# Fitting a nanobody to a DUF1874 domain-containing protein

The surface this nanobody covers on its target, a DUF1874 domain-containing protein, consists mostly of loops, with a little helix and strand. Charged and nonpolar side chains lie side by side there.

Target sequence: MRYILNSAVITSPGTYRYRLLSVEEAKDWLDRGGFYSTIGYEETADAFERVFGVRPEVRRELIKMNPGDEALVFRLTKRLGDVSKKGHIGMEEVLANLEIGLLERIE

Starting nanobody: EVQLVESGGGLVQPGRSLTLSCAASGFTVSKALMGWYRQAPGKQRELVAAIWDKSIQYADSVKGRFTISRDNAKNSIYLQMNSLRPEDTALYYCAAEVDEFSTVYWGQGTQVTVSS

Predicted starting complex, target first:
């Protein structure tokens, strides 16, 4: 399974690999399609849409990653206000307060 | 101020039941990711059960025996523990992730001891 998460919270024991991604690497990962969003907050979804041009579903669902599963982790590091209003928050400020990573369950 | 207060722990015989309670203040439990964790001496803290909106997850070791529930009017979550075993002996913690910035709040814990 390929997931989108708002945090790298591990819910089952196992071996995981986590690495930071650039916006371009994340876009490449997203362009492969077939992902399931469990982003649980509207502000996070707004920021995601601002960065990538597509809005993920907001879905408060707990998942367990199996070996071979991947997750794109998209996490805001502080509250930015209404990120959908471009005149209020510039893209540079959004990116400065954003962590993007790839979480892989190895075993 | 966010606070989580656990209660209901105790000493029980194997095969018996207990109900743990976690009263929350400073946030609304229905909007948070709420969970029960436990830690036995010499072991890592492990997830027991979690609830987020309508989604519920259990550790494999407790599935079918434990039930997490939420009472929004009392701003509380519960853990019904049935068919208790000695390996369930641990300090049980209530935990909450109240916002998207991954801040996790913990209670002080309530001890559950299962022995003959």
């Amino acid at each position: 399974m390929r997931y989108i998460l708002n945090s790298a919270v591990i819910t089952s024991p196992g071996t995981y690999r986590y690495r930071l991604l650039s916006v371009e690497e994340a876009k490449d990962w997203l362009d492969r399609g077939g992902f399931y969003s469990t982003i649980g907050y509207e502000e996070t979804a707004d920021a995601f849409e601002r960065v990538f041009g597509v809005r993920p579903e907001v879905r408060r669902e707990l998942i367990k990653m199996n070996p071979g599963d991947e997750a794109l982790v998209f996490r805001l590091t502080k509250r930015l206000g209404d990120v959908s209003k471009k005149g209020h928050i510039g893209m540079e400020e959004v990116l400065a307060n954003l962590e993007i990573g790839l979480l892989e369950r190895i075993e | 101020e966010v606070q989580l207060v656990e209660s209901g722990g105790g000493l029980v015989q194997p095969g018996r039941s207990l109900t743990l309670s976690c009263a929350a203040s400073g946030f609304t439990v229905s909007k948070a990711l709420m969970g029960w964790y436990r830690q036995a001496p010499g072991k890592q803290r492990e997830l027991v059960a979690a609830i987020w909106d309508k989604s519920i997850q259990y550790a494999d070791s407790v599935k079918g025996r434990f039930t997490i529930s939420r009472d929004n009017a009392k701003n509380s979550i519960y853990l019904q523990m049935n068919s208790l075993r000695p390996e369930d002996t641990a300090l049980y913690y209530c935990a909450a992730e109240v916002d998207e910035f991954s801040t996790v709040y913990w209670g002080q814990g309530t001890q559950v001891t299962v022995s003959s």

All structures and outcomes here come from computation, not measurement. Residues are numbered sequentially along each chain, not by an antibody scheme.

Initially, the binder's CDR2 loop lies along the target's R60 to K64 stretch, while CDR3 meets target Y41 and L76 to R79. Each design makes substitutions in the best binder so far, called the reference, and is compared with it.

## W52E

Can glutamate replace the CDR2 tryptophan that rests against target G40, Y41, R60, E61 and L62?

The design scores far below the reference, and its position on the target is uncertain. A small charged group probably cannot cover what the broad ring does.

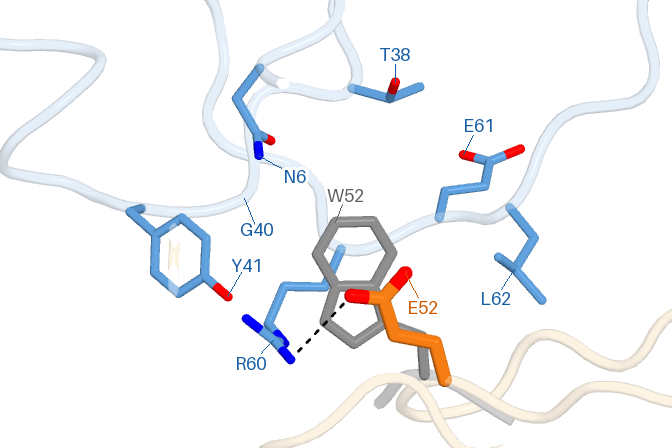
W52E near target G40, Y41 and R60 to L62, with the old side chain gray, the new one orange and target residues blue. Here and below, any dashes link polar atoms that lie close in one sampled model; only those that persist from model to model count as bonds in the text.

## W52H

What if histidine takes over those same contacts?

This is predicted to destabilize the complex greatly, and no reliable binding arrangement emerges. Histidine's ring may be too small and polar.

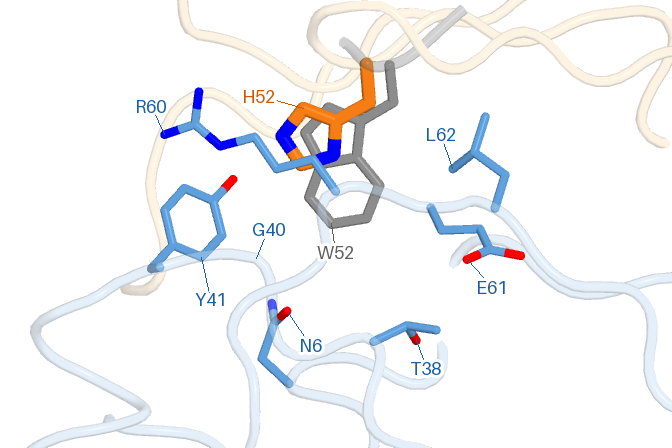
W52H beside target G40, Y41 and L62.

## W52F

How does phenylalanine fare in the tryptophan's place, against target Y41 and L62?

It scores below the reference, again without a dependable placement. The milder loss suggests that a nonpolar ring supplies part of what tryptophan offers.

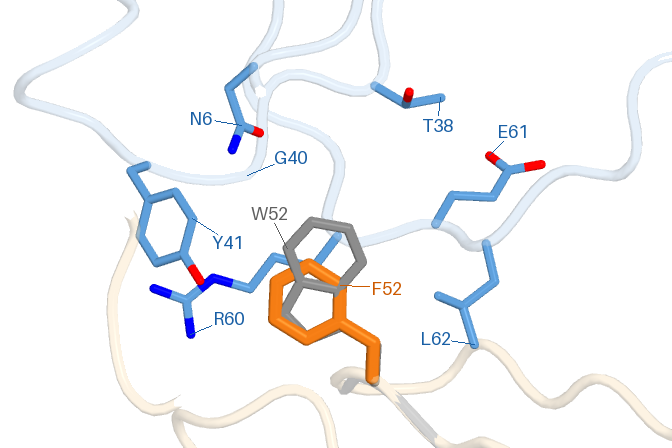
W52F beside target Y41, R60 and L62.

## A50V

Binder A50, in CDR2, only grazes target L62. What does valine do here?

It is predicted to destabilize the complex, and the docking becomes uncertain. The branched side chain may crowd its neighbours.

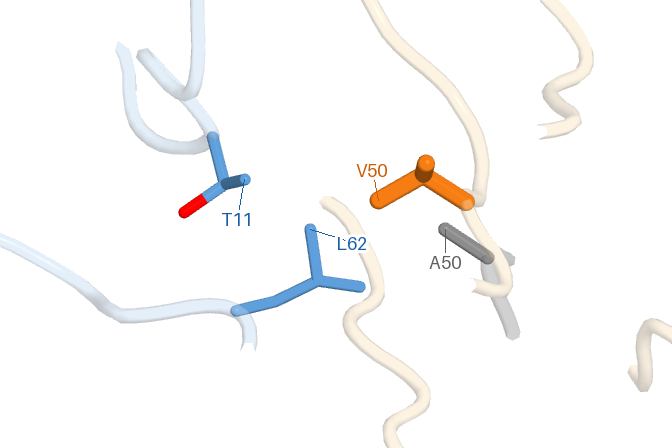
A50V near target T11 and L62.

## Q57L

Binder Q57, in CDR2, lies against target L62 and K64. What happens with leucine?

The design scores above the reference and replaces it. Leucine keeps those contacts and adds target T11 and I63. Binder L47 also reaches T11, and binder K63 no longer sits near the like charge of target K64. A nonpolar side chain probably suits this carbon-rich patch better than an amide.

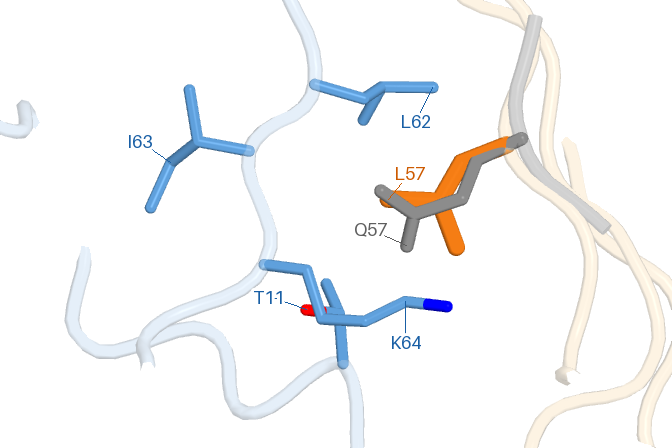
Q57L among target T11, L62, I63 and K64.

## D99L

What does leucine do at CDR3 position 99, where aspartate brushes target Y41?

It scores below the reference. Leucine settles against Y41, and binder E97 and S102 gain hydrogen bonds to target S7 and the L76 backbone, respectively. However, binder F101 leaves target K78 and R79, and binder K31 loses its backbone hydrogen bond to target R60. These losses may outweigh the gains.

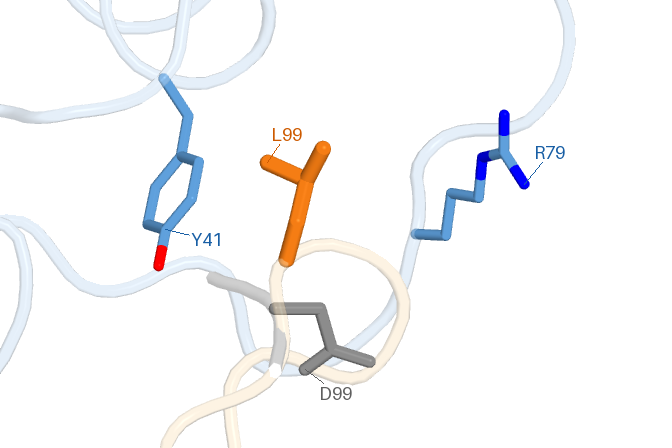
D99L near target Y41 and R79.

## L57K

Binder L57 touches target T11, L62, I63 and K64. Can lysine stand in?

A large destabilization is predicted, with no trustworthy placement. Lysine probably brings an unwelcome charge onto nonpolar surface beside the positive target K64.

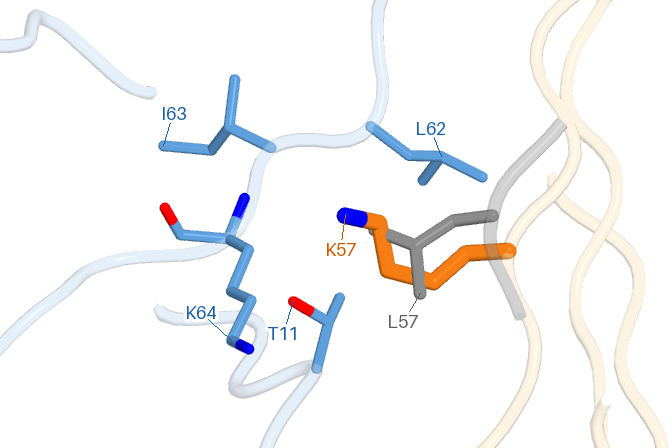
L57K among target T11, L62, I63 and K64.

## E100L

In CDR3, E100 touches target Y41 and forms a salt bridge with target R79, but lies near the target's negative E43. What follows if it becomes leucine?

The design scores about level with the reference and is not kept. Leucine contacts target Y41, E43 and L76, and binder S102 hydrogen-bonds to the target N6 backbone. Binder W52 loses target Y41, and binder F101 loses target L76. New packing and reduced repulsion may offset those losses and the missing salt bridge.

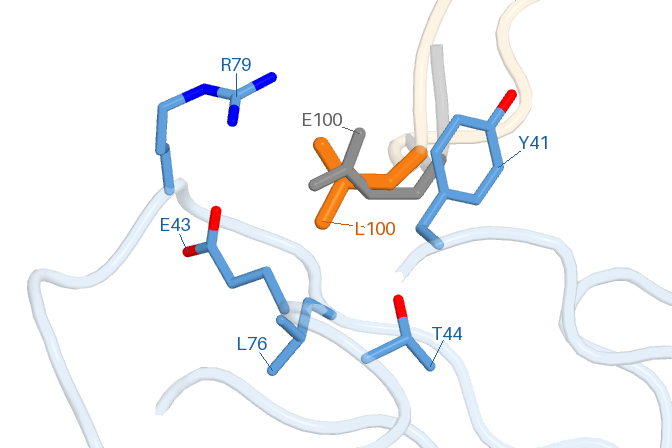
E100L near target Y41, E43, L76 and R79.

## W52P

What if proline replaces binder W52, which spans target G40, Y41 and R60 to L62?

The design scores far below the reference and cannot be placed reliably. Proline removes the aromatic surface and may also distort CDR2.

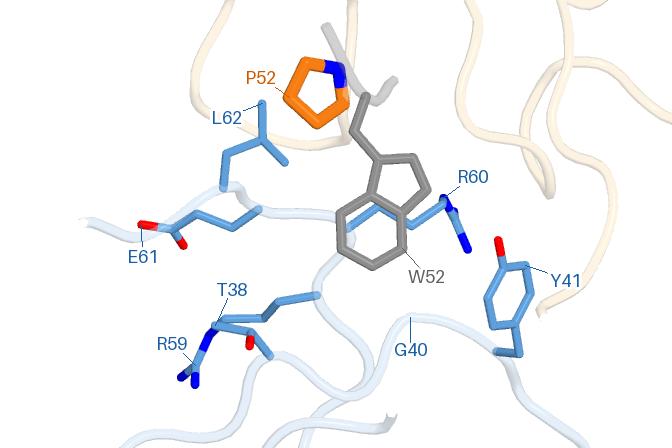
W52P beside target Y41, R60 and L62.

## A50I

How does isoleucine fare where binder A50 skims target L62?

It is predicted to destabilize the complex sharply, leaving the binding geometry unresolved. Isoleucine is larger than valine, and the steeper loss suggests limited room.

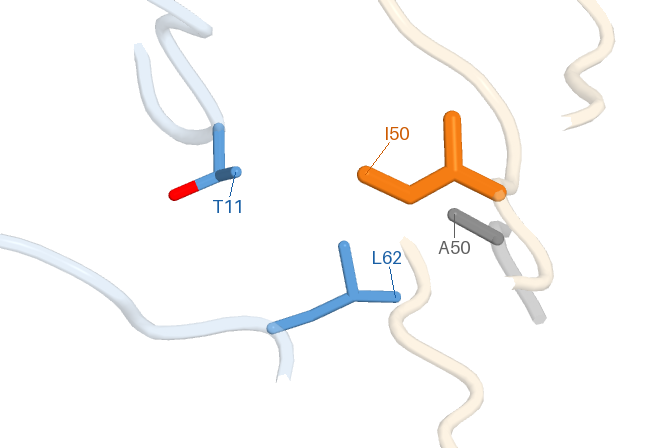
A50I near target T11 and L62.

## L57F and F101Y

Binder L57 touches target T11 and L62 to K64. In CDR3, F101 lies along target L76 to R79, its backbone hydrogen-bonded to target R75. What if they become phenylalanine and tyrosine, respectively?

Together they score far below the reference. Binder F57 loses target I63 and K64, and binder Y58 loses its backbone bond to K64. Binder Y101 hydrogen-bonds to target E43 but gives up R75 and T77, while binder D99 gains a salt bridge with target R79. Both patches seem disturbed, and neither substitution can be blamed alone.

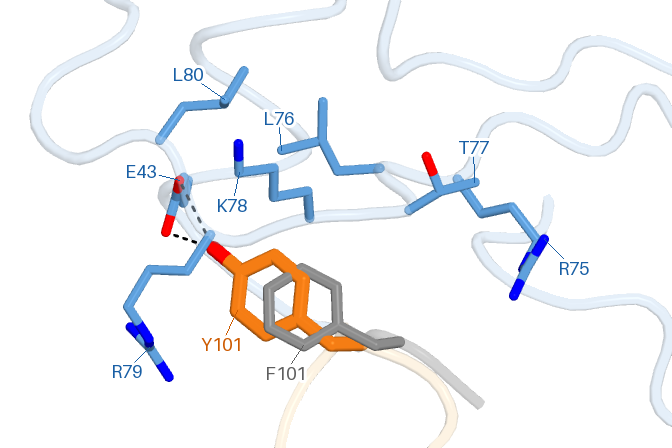
F101Y near target E43 and R75 to R79.

## W52L and E100D

What happens when binder W52, against target G40, Y41 and R60 to L62, becomes leucine, and binder E100, paired with target R79, becomes aspartate?

The pair is predicted to destabilize the complex greatly. Leucine retains only target R60 and L62. Aspartate still touches target Y41 and hydrogen-bonds to target T44, but lacks the salt bridge. Binder D53 and Y58 lose their links to target R60 and K64. Losing tryptophan is a plausible cause, although this design does not isolate it.

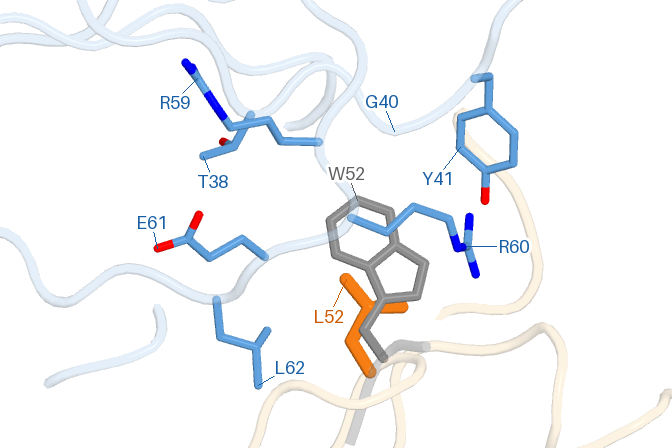
W52L beside target Y41, R60 and L62.

## L33M

Binder L33, in CDR1, touches target L62. What does methionine change?

It is predicted to stabilize the complex and joins Q57L in the reference. Methionine keeps L62 and reaches target V9. Binder A50 now rests against L62, and binder E97 hydrogen-bonds to target S7. The longer, flexible chain probably fills space that leucine cannot.

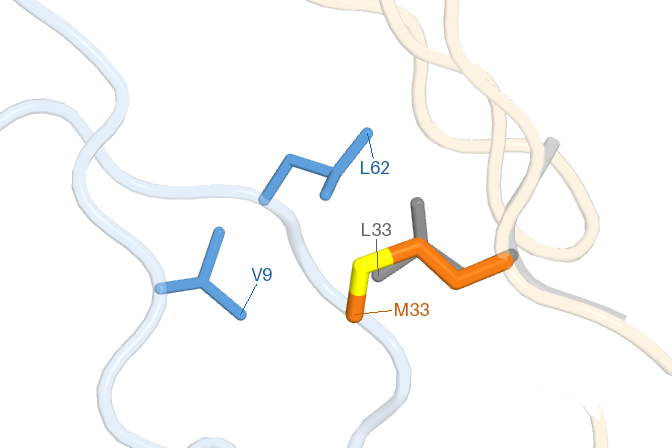
L33M near target V9 and L62.

## A59Y

Binder A59, in CDR2, has no consistent target contact. What comes of a tyrosine here?

The design scores below the reference. Tyrosine reaches target P13, but that added contact does not explain the decline.

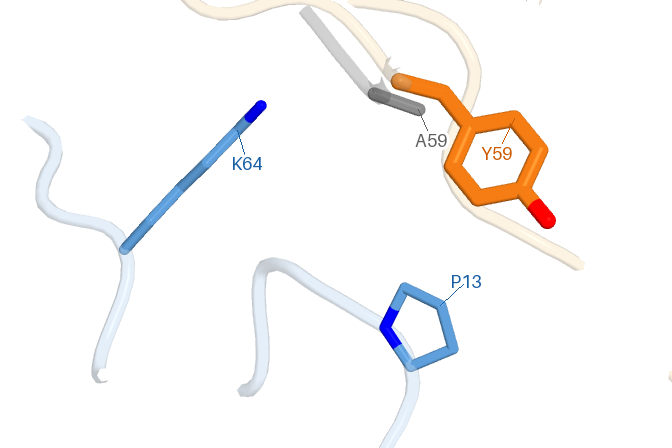
A59Y near target P13 and K64.

## W52V

Can valine take the binder tryptophan's place against target G40, Y41 and R60 to L62?

It scores far below the reference. Valine touches only R60 and L62, and a new salt bridge from binder D53 to target R60 apparently cannot make up for the lost coverage.

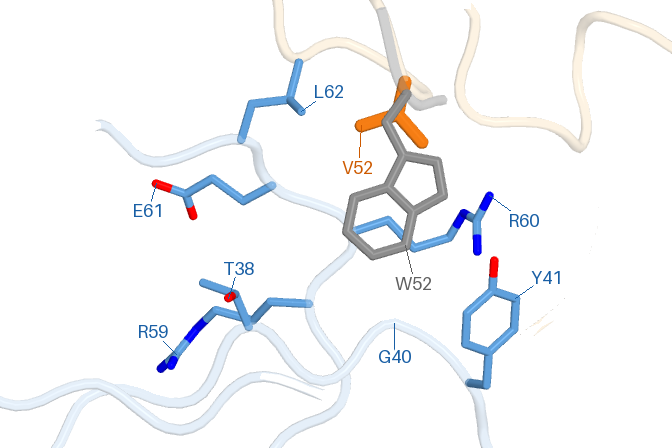
W52V beside target G40, Y41, R60 and L62.

## L57K with M33 in place

How does lysine now fare in place of the leucine touching target T11 and L62 to K64?

Again a large destabilization is predicted, with no dependable docking. The likely charge mismatch remains.

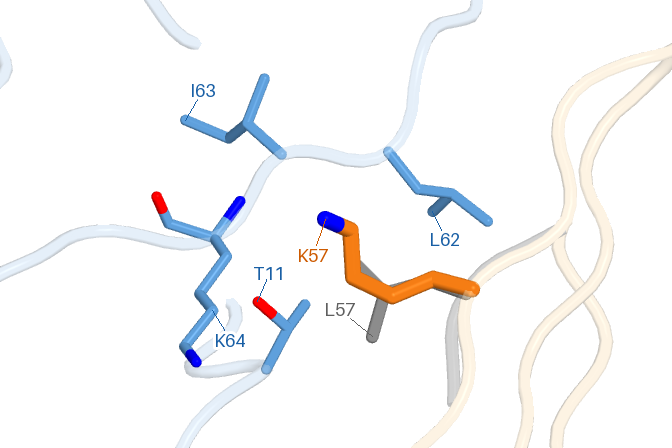
L57K beside target T11 and L62 to K64.

## W52P with M33 in place

What does proline do in this reference, replacing the tryptophan against target G40, Y41 and R60 to L62?

The design falls far below the reference, and its placement is uncertain. The missing ring probably matters just as before.

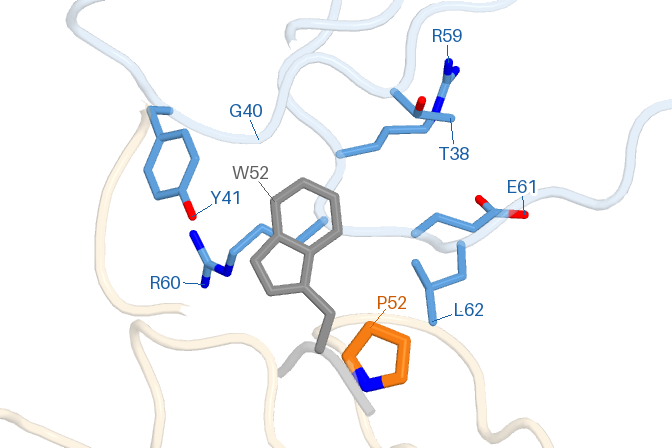
W52P near target G40, Y41 and R60 to L62.

## K31L and S102G

In CDR1, K31 grazes target R60, and in CDR3, S102 rests against target R75. What if they become leucine and glycine, respectively?

The design scores above the reference, and both substitutions are kept. The leucine's backbone hydrogen-bonds to R60, while glycine only brushes R75. Removing a positive charge near arginine may help, as may added loop flexibility, but the contacts offer no clear explanation and neither substitution is tested alone.

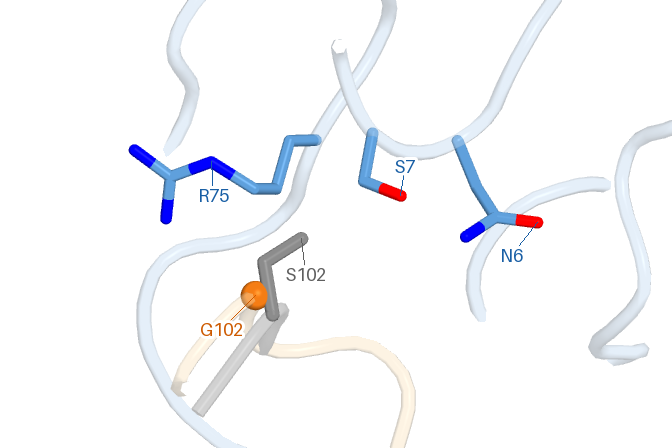
S102G near target N6, S7 and R75.

## What this target wants

The best design carries K31L, L33M, Q57L and S102G. It scores far above the start, and its interface is predicted with confidence.

Final nanobody: EVQLVESGGGLVQPGRSLTLSCAASGFTVSLAMMGWYRQAPGKQRELVAAIWDKSILYADSVKGRFTISRDNAKNSIYLQMNSLRPEDTALYYCAAEVDEFGTVYWGQGTQVTVSS

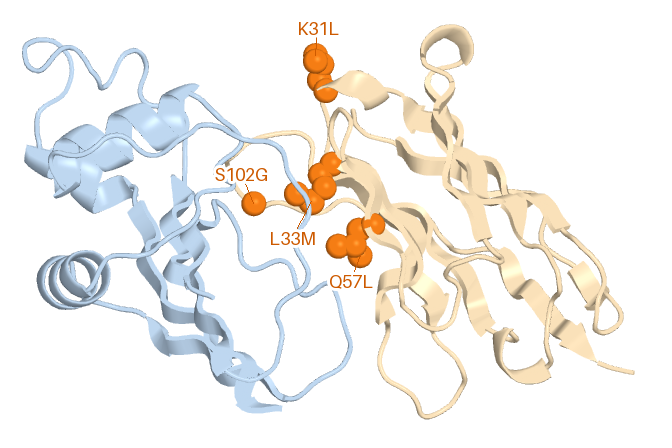
The whole final complex, with the target pale blue, the binder pale orange and side chains that differ from the start as orange spheres.

The predictions favor tryptophan at binder position 52, spanning the target's G40 to Y41 and R60 to L62 loops; every replacement tried scores lower. Around target L62, they favor methionine at binder position 33, leucine at 57 and a small alanine at 50. Hydrogen bonds from binder S55 and Y58 and a salt bridge from binder D60 complete the modelled hold on target L62 and K64.

In CDR3, the favored design keeps F101 along target L76 to R79, while position 100 accepts glutamate or leucine. Binder L31 and G102 are supported only as a pair.

The predictions argue against lysine at binder position 57, larger branched residues at 50, leucine at 99, tyrosine at 59, and L57F combined with F101Y. They tend to favor added nonpolar contact around target L62 that leaves the existing interface intact.